# Mutating a minibinder against an ASCH domain-containing protein

The target was an ASCH domain-containing protein from Gammaproteobacteria.

Target sequence: MIKKARNNELTKGLVMFYQTLKFTGSNFDRIHKGKTTTIRLGCKCFDLDKPVRLLNEDTNEEVAAQIIEVRHVRFFRLGLLDAVADGFNSEEELRAELERVYQKEVEEADIVTVIRFKKIWIRDDE

Starting binder sequence: NRDLSGYSPAERKRILLRQLRGSYEVLSEALQERINNPGEGAPREIRMLKKMLKGTAAKIAALEAQ

Co-folded model of the target and the binder:
């Protein structure tokens, strides 16, 4: 077994991306700082437990991930923990970012899709 | 012992079912709202919502069968 080098070789040939989640550069950077969800306005459909490409729209940097949760809720049901998982310090920051991205006021009854992802890491053999 | 640290398998199943059932309810409301207030693009949105409801129902059924 080649522990360290095997990670990179397996990634090259085995991951097929059927889905892409696009992020602004600032939101993509939060993935490296603990962001584990993305919150999208509207009803979005994604396949659970399938590979997804996390794409930085500004730099074209990509991270391989798996979608492990997709849920639909009205905006008013989101709380601080949802904002923190999305990479923000408060519900107000989350709302402000959604309004900036979508260029519209977010209403309390609006439906959002909360998508939780887990980065795919190719480990050396365990 | 997993993504939902501190929960037993039975507790994790209940949490996931609650989330999926909540999602089903919200999607059902959205579908009915669009049926009642159609506009431009309503047929495509209605088809999408029906597909999402079918998929959500299938996930609930699979989890309940565990």

All structures and effects described here were calculated from predicted complexes, and none was measured.

## The first helix and the target's strands

The first variant carried the binder mutations P9->K/Q19->Y/S23->D, all in the first helix. P9 had no stable contact, Q19 hydrogen-bonded to target E69 and lay against R71, and S23 rested on target H72, hydrogen-bonding to its backbone and side chain. The calculation strongly disfavored the variant and found no reliable pose. Disruption at 19 or 23 was a plausible cause.

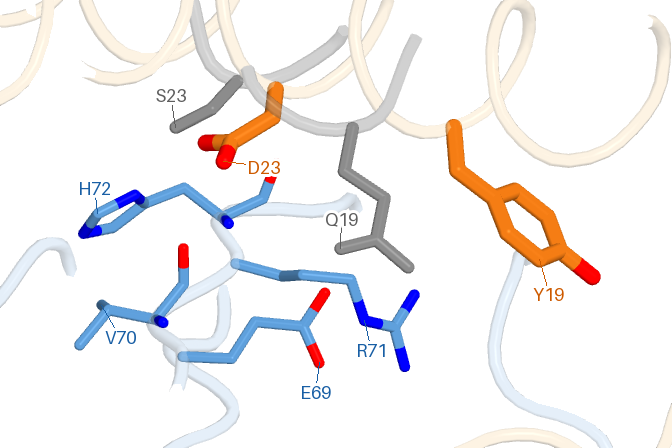
Q19->Y and S23->D beside target E69, V70, R71 and H72, with old side chains gray, new ones orange and target residues blue. Throughout, dashed lines are the polar contacts of just the one model drawn; the discussion ignores those that don't recur across predictions.

D3->W/Q19->Y/S23->H changed the same two contact residues along with D3, a loop residue with no steady partner. It too was heavily disfavored, and its placement was uncertain. Rings at 19 and 23 may have been too bulky.

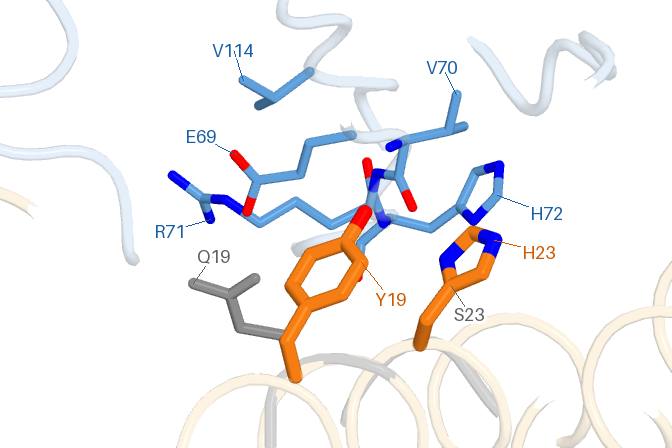
S23->H and Q19->Y, overlaid on the earlier pose near target E69 to H72.

D3->E/E29->A lengthened that loop residue and removed the first-helix carboxylate that formed a salt bridge with target R74. The calculation went strongly against the pair, yielding no dependable complex. Loss of the salt bridge seemed the likelier cause.

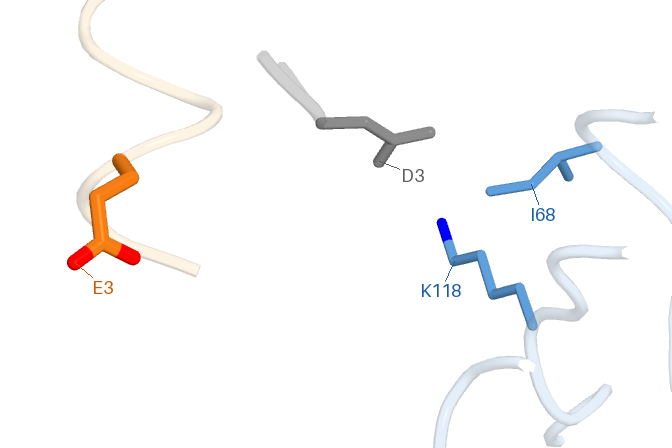
D3->E, overlaid on the earlier pose near target I68 and K118.

Q19->Y/S23->T/M52->W combined changes at the two polar contacts with one in the second helix, where M52 lay against target C43, C45 and H72. This variant was also strongly disfavored and could not be placed reliably. Every mutation added bulk at a contact, and none could be singled out.

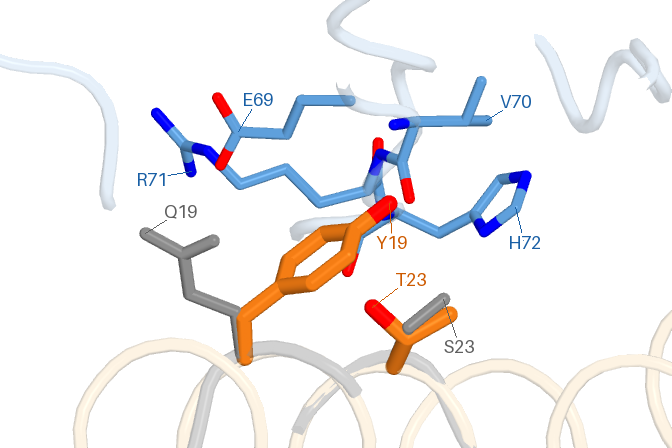
Q19->Y and S23->T, overlaid on the earlier pose near target E69 to H72.

Q19->R alone replaced the neutral amide bonded to target E69 with a positive group. The calculation favored it, and it became the best design so far. R19 formed a salt bridge with E69 and still lay along target R71. The new charge pairing apparently outweighed repulsion from R71 and the loss of two links to target H72, the side-chain hydrogen bond from S23 and the packing from M52.

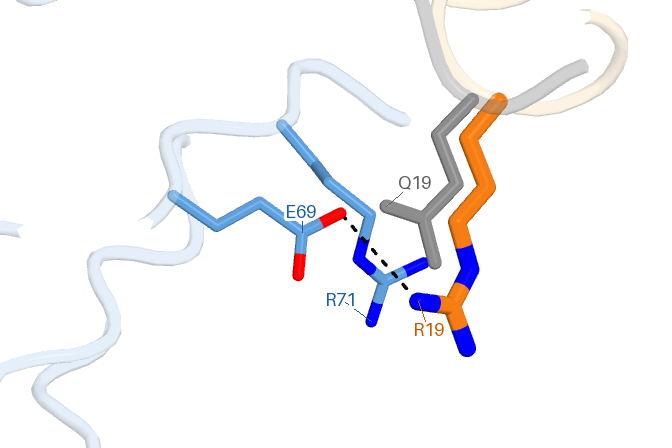
Q19->R beside target E69 and R71.

## The periphery and the charged contacts

On that background, P9->K/K59->R altered the noncontacting proline and a second-helix lysine that only grazed target L48. The pair was favored and carried forward. K9 found no steady partner and R59 still only brushed L48, so the contacts did not explain the gain.

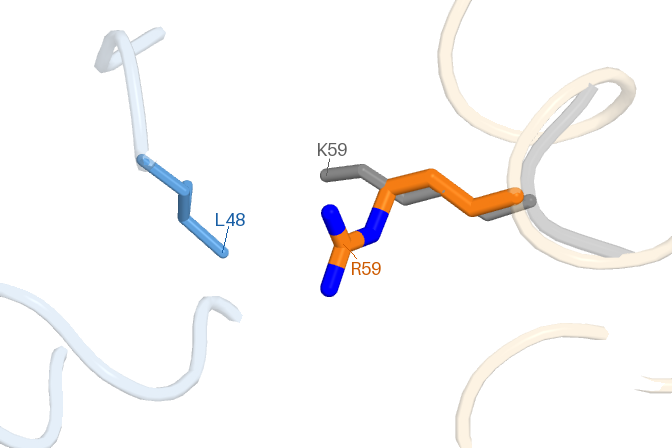
K59->R near target L48.

R19->D/S23->Y reversed the charge facing target E69 and replaced the serine bonded to the backbone of target H72. The variant was strongly disfavored, with no trustworthy pose. Aspartate would be expected to repel E69, and tyrosine could have crowded the strand.

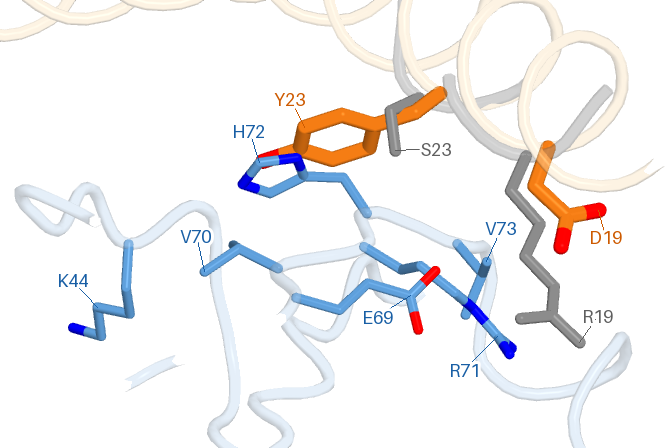
S23->Y and R19->D, overlaid on the earlier pose near target K44 and E69 to V73.

R19->N/E29->K changed the residues that formed salt bridges with target E69 and R74. Again the calculation disfavored the result by a wide margin and settled on no pose. Neither bridge could survive, and K29 would probably have been repelled by R74.

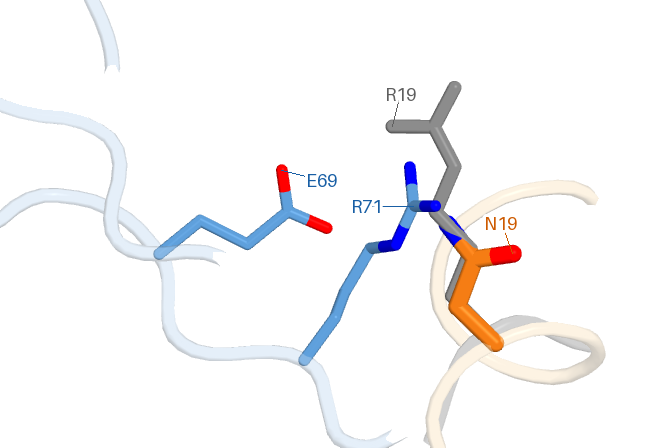
R19->N, overlaid on the earlier pose near target E69 and R71.

## The second helix and the target's cysteine loop

L49->I changed the branching of a second-helix residue resting on target C43. The calculation was essentially indifferent, and leucine was retained. I49 had no persistent contact, suggesting that the packing on C43 had contributed little.

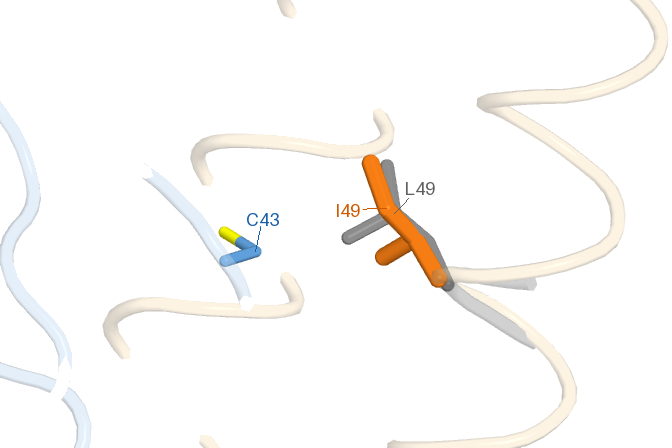
L49->I near target C43.

In M52->I/R59->E, the methionine had lain across target C43, K44 and C45, while the arginine had skimmed target L48. The calculation strongly disfavored the combination. I52 kept C43 and C45 but no longer reached K44, and E59 still skimmed L48. Shorter reach may have mattered, as may a new negative charge near target D47 and D49.

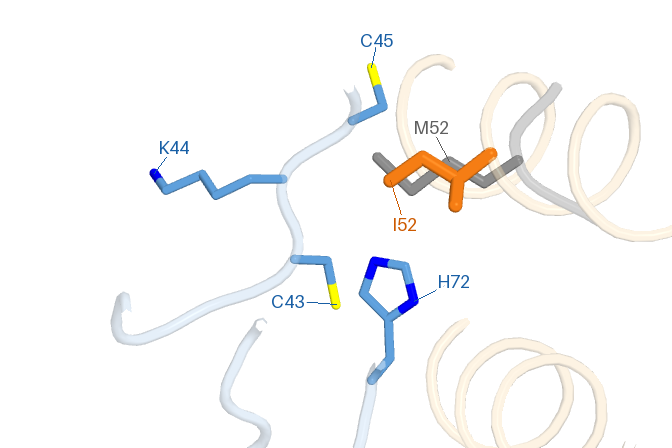
M52->I beside target C43, K44, C45 and H72.

## The amino terminus and the first helix

R2->F/L16->N replaced a loop arginine with no steady contact and a first-helix leucine in marginal contact with target E69. This variant was disfavored. F2 packed against target L81 and A85, while N16 had no stable partner. Asparagine suits helices less well than leucine, which may have offset the added packing.

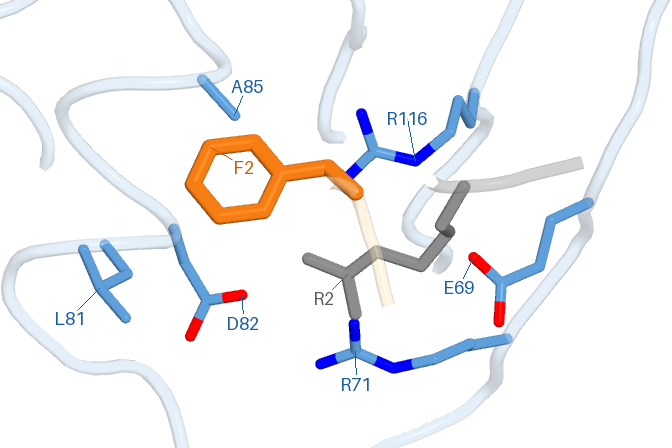
R2->F with target E69, R71, L81, D82, A85 and R116.

N1->H/L27->I changed the terminal residue, which brushed target I68 and R116, and a first-helix leucine nestled against target C43 and H72. The calculation disfavored this pair too. H1 made no lasting contact, and I27 kept H72 but lost C43. Branching close to the backbone may have fitted that space poorly.

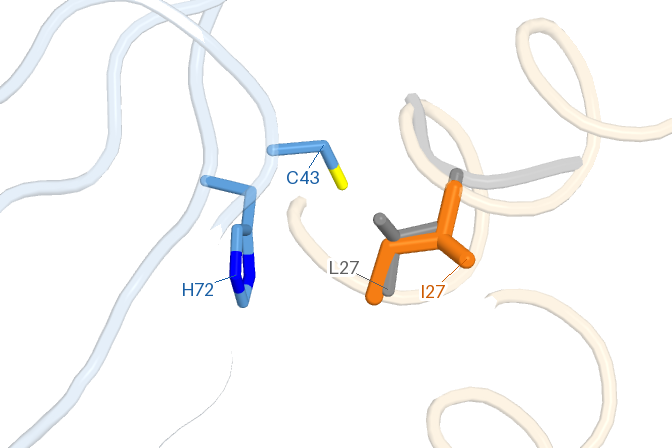
L27->I beside target C43 and H72.

R2->L/R19->Q/L27->I repeated that isoleucine mutation, replaced the unpartnered R2 and reverted the arginine paired with target E69. The result was strongly disfavored, although L2 packed on E69 and R59 settled against target L48. Q19 offered only a hydrogen bond to E69, and I27 again missed target C43. Giving up the salt bridge probably contributed, given the earlier gain from Q19->R.

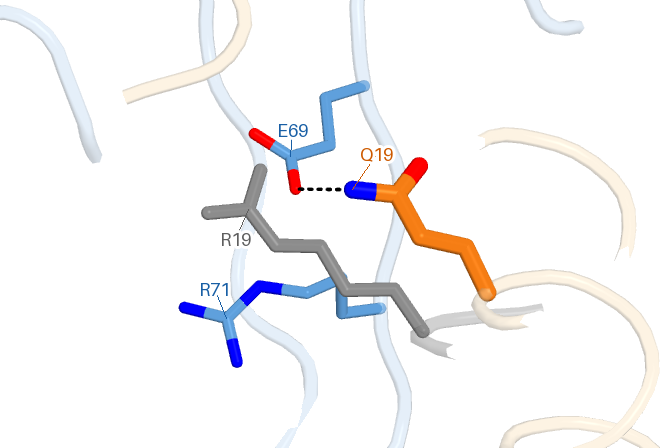
R19->Q beside target E69 and R71.

S23->Q changed only the serine that sat on target H72 and hydrogen-bonded to its backbone. That was enough for the calculation to disfavor the variant heavily and lose the pose. A short hydroxyl side chain probably let the helix approach the strand closely, a requirement that could also account for the earlier results with D, H, T and Y.

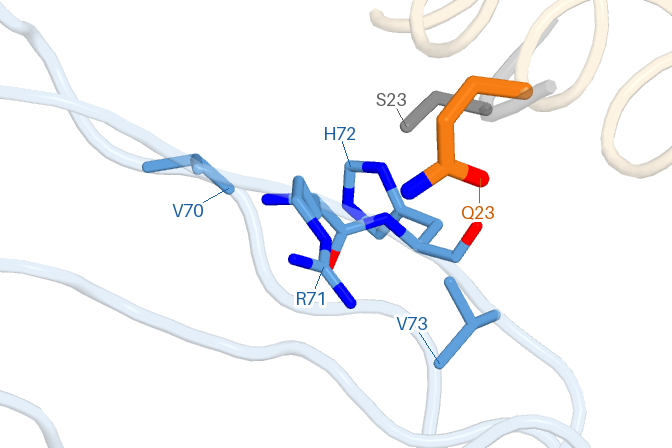
S23->Q, overlaid on the earlier pose near target V70 to V73.

V26->Q/R59->I replaced a first-helix valine packed against target H72 and I111, and the arginine at the fringe of target L48. The variant was strongly disfavored, and no convincing complex emerged. A longer, polar side chain may have been ill suited to valine's nonpolar contact, though its effect was not isolated.

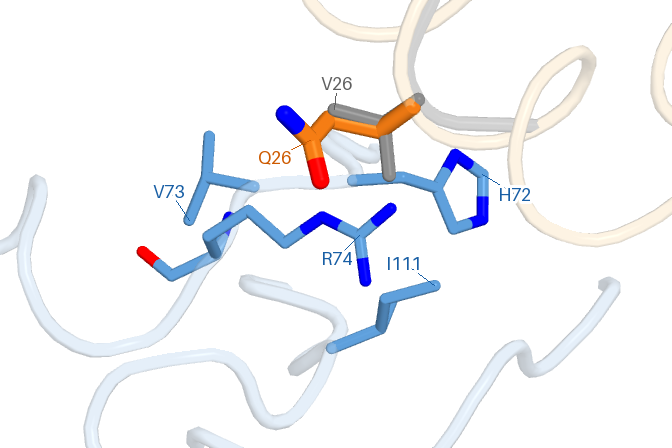
V26->Q, overlaid on the earlier pose near target H72, V73, R74 and I111.

## Contacts across both helices and the terminal loop

R2->L/L49->P/R59->K changed the noncontacting loop arginine, the leucine on target C43 and the arginine grazing target L48. The calculation favored this variant, making it the best design so far. The binder shifted, and P49 lay against target C45, while L2 had no steady partner and K59 still grazed L48. N1 gained a backbone hydrogen bond to target D82 and packing on A85, and A30 met target C43 as L27 and M52 left it. Proline may have reshaped the second helix, but no mutation could be credited alone.

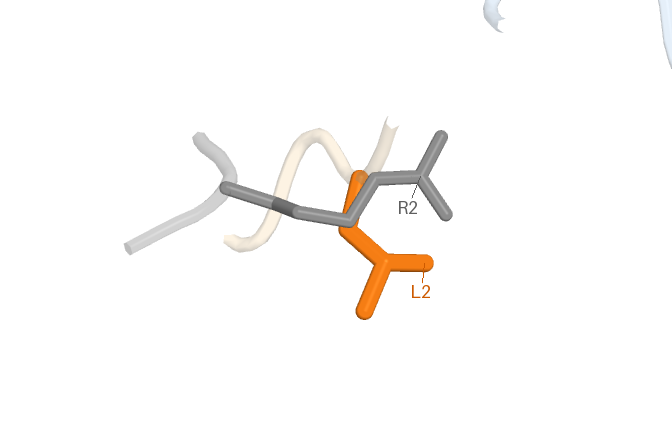
R2->L, with the old binder overlaid on the new pose and no target residue close enough to draw.

From this design, S23->G/R34->Q/K59->L replaced two first-helix residues that hydrogen-bonded to the target backbone, at H72 and C43 respectively, and the lysine near target L48. It was strongly disfavored and had no reliable pose. Glycine lacks a hydroxyl and glutamine is shorter than arginine, so both bonds may have been lost.

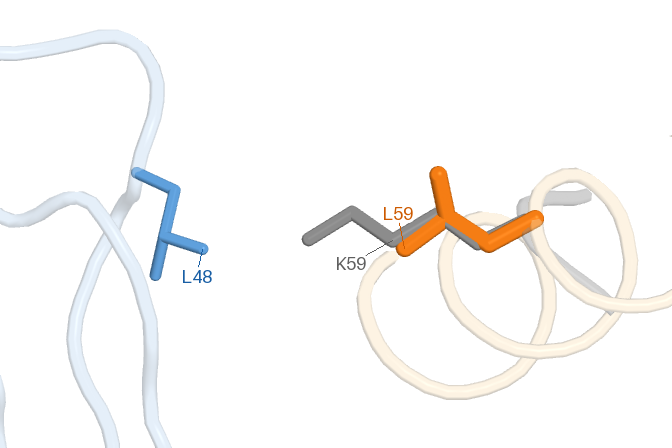
K59->L, overlaid on the earlier pose near target L48.

D3->K reversed the charge of a loop residue lightly touching target L81. The calculation disfavored it. K3 made no steady contact and N1 no longer packed on target A85, suggesting that the aspartate helped position the terminus.

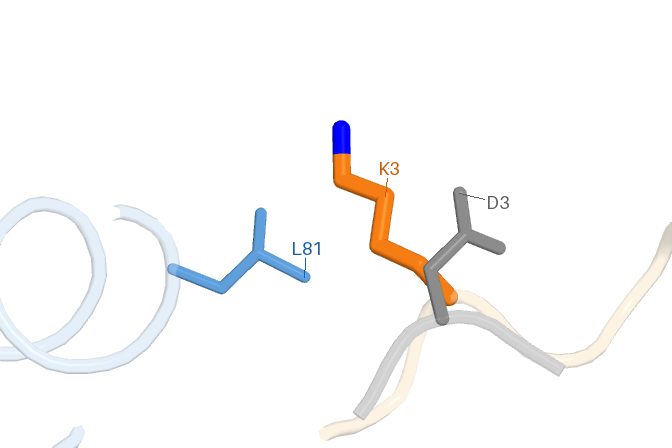
D3->K near target L81.

L27->V shortened the side chain resting on target H72. It was disfavored by a large margin. V27 touched both H72 and C45 of the target, S23 regained its side-chain bond to H72, and K51 packed on target D47, but the salt bridge from E29 to target R74 disappeared. The smaller, branched residue may have let the helix settle differently at that bridge's expense.

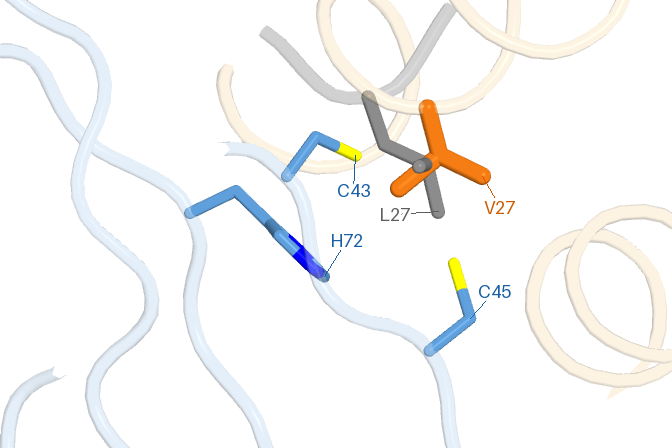
L27->V beside target C43, C45 and H72.

## The interface as a whole

The best design overall carried R2->L/P9->K/Q19->R/L49->P, with position 59 restored to lysine. The calculation favored it greatly over the start and predicted its interface with confidence.

Final binder sequence: NLDLSGYSKAERKRILLRRLRGSYEVLSEALQERINNPGEGAPREIRMPKKMLKGTAAKIAALEAQ

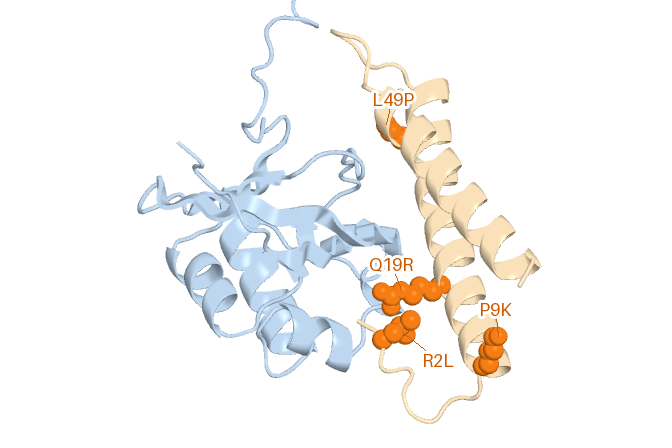
The final complex, with the target pale blue, the binder pale orange and side chains that differ from the start as orange spheres.

Along the target's strands, the predictions favored a binder with arginine at 19 to pair with E69, serine at 23 to reach the backbone of H72, and glutamate at 29 to pair with R74. Between these polar contacts they favored nonpolar packing, with binder V26 on target H72 and I111, and binder L27 on H72.

At the target's cysteine loop, the preferred model placed binder A30 against C43, with R34 bonding to the C43 backbone. Binder M48, P49 and M52 covered target C45, the methionines also reached F46, and binder K51 paired with target D47 and D49. Binder N1 met target D82 and A85. Several of these positions were never varied, so their roles were inferred from the model.

The predictions argued against enlarging S23, putting valine or isoleucine at 27, or placing lysine at 3. Variants that gave up either salt bridge on the strands were consistently disfavored, even when they gained packing elsewhere.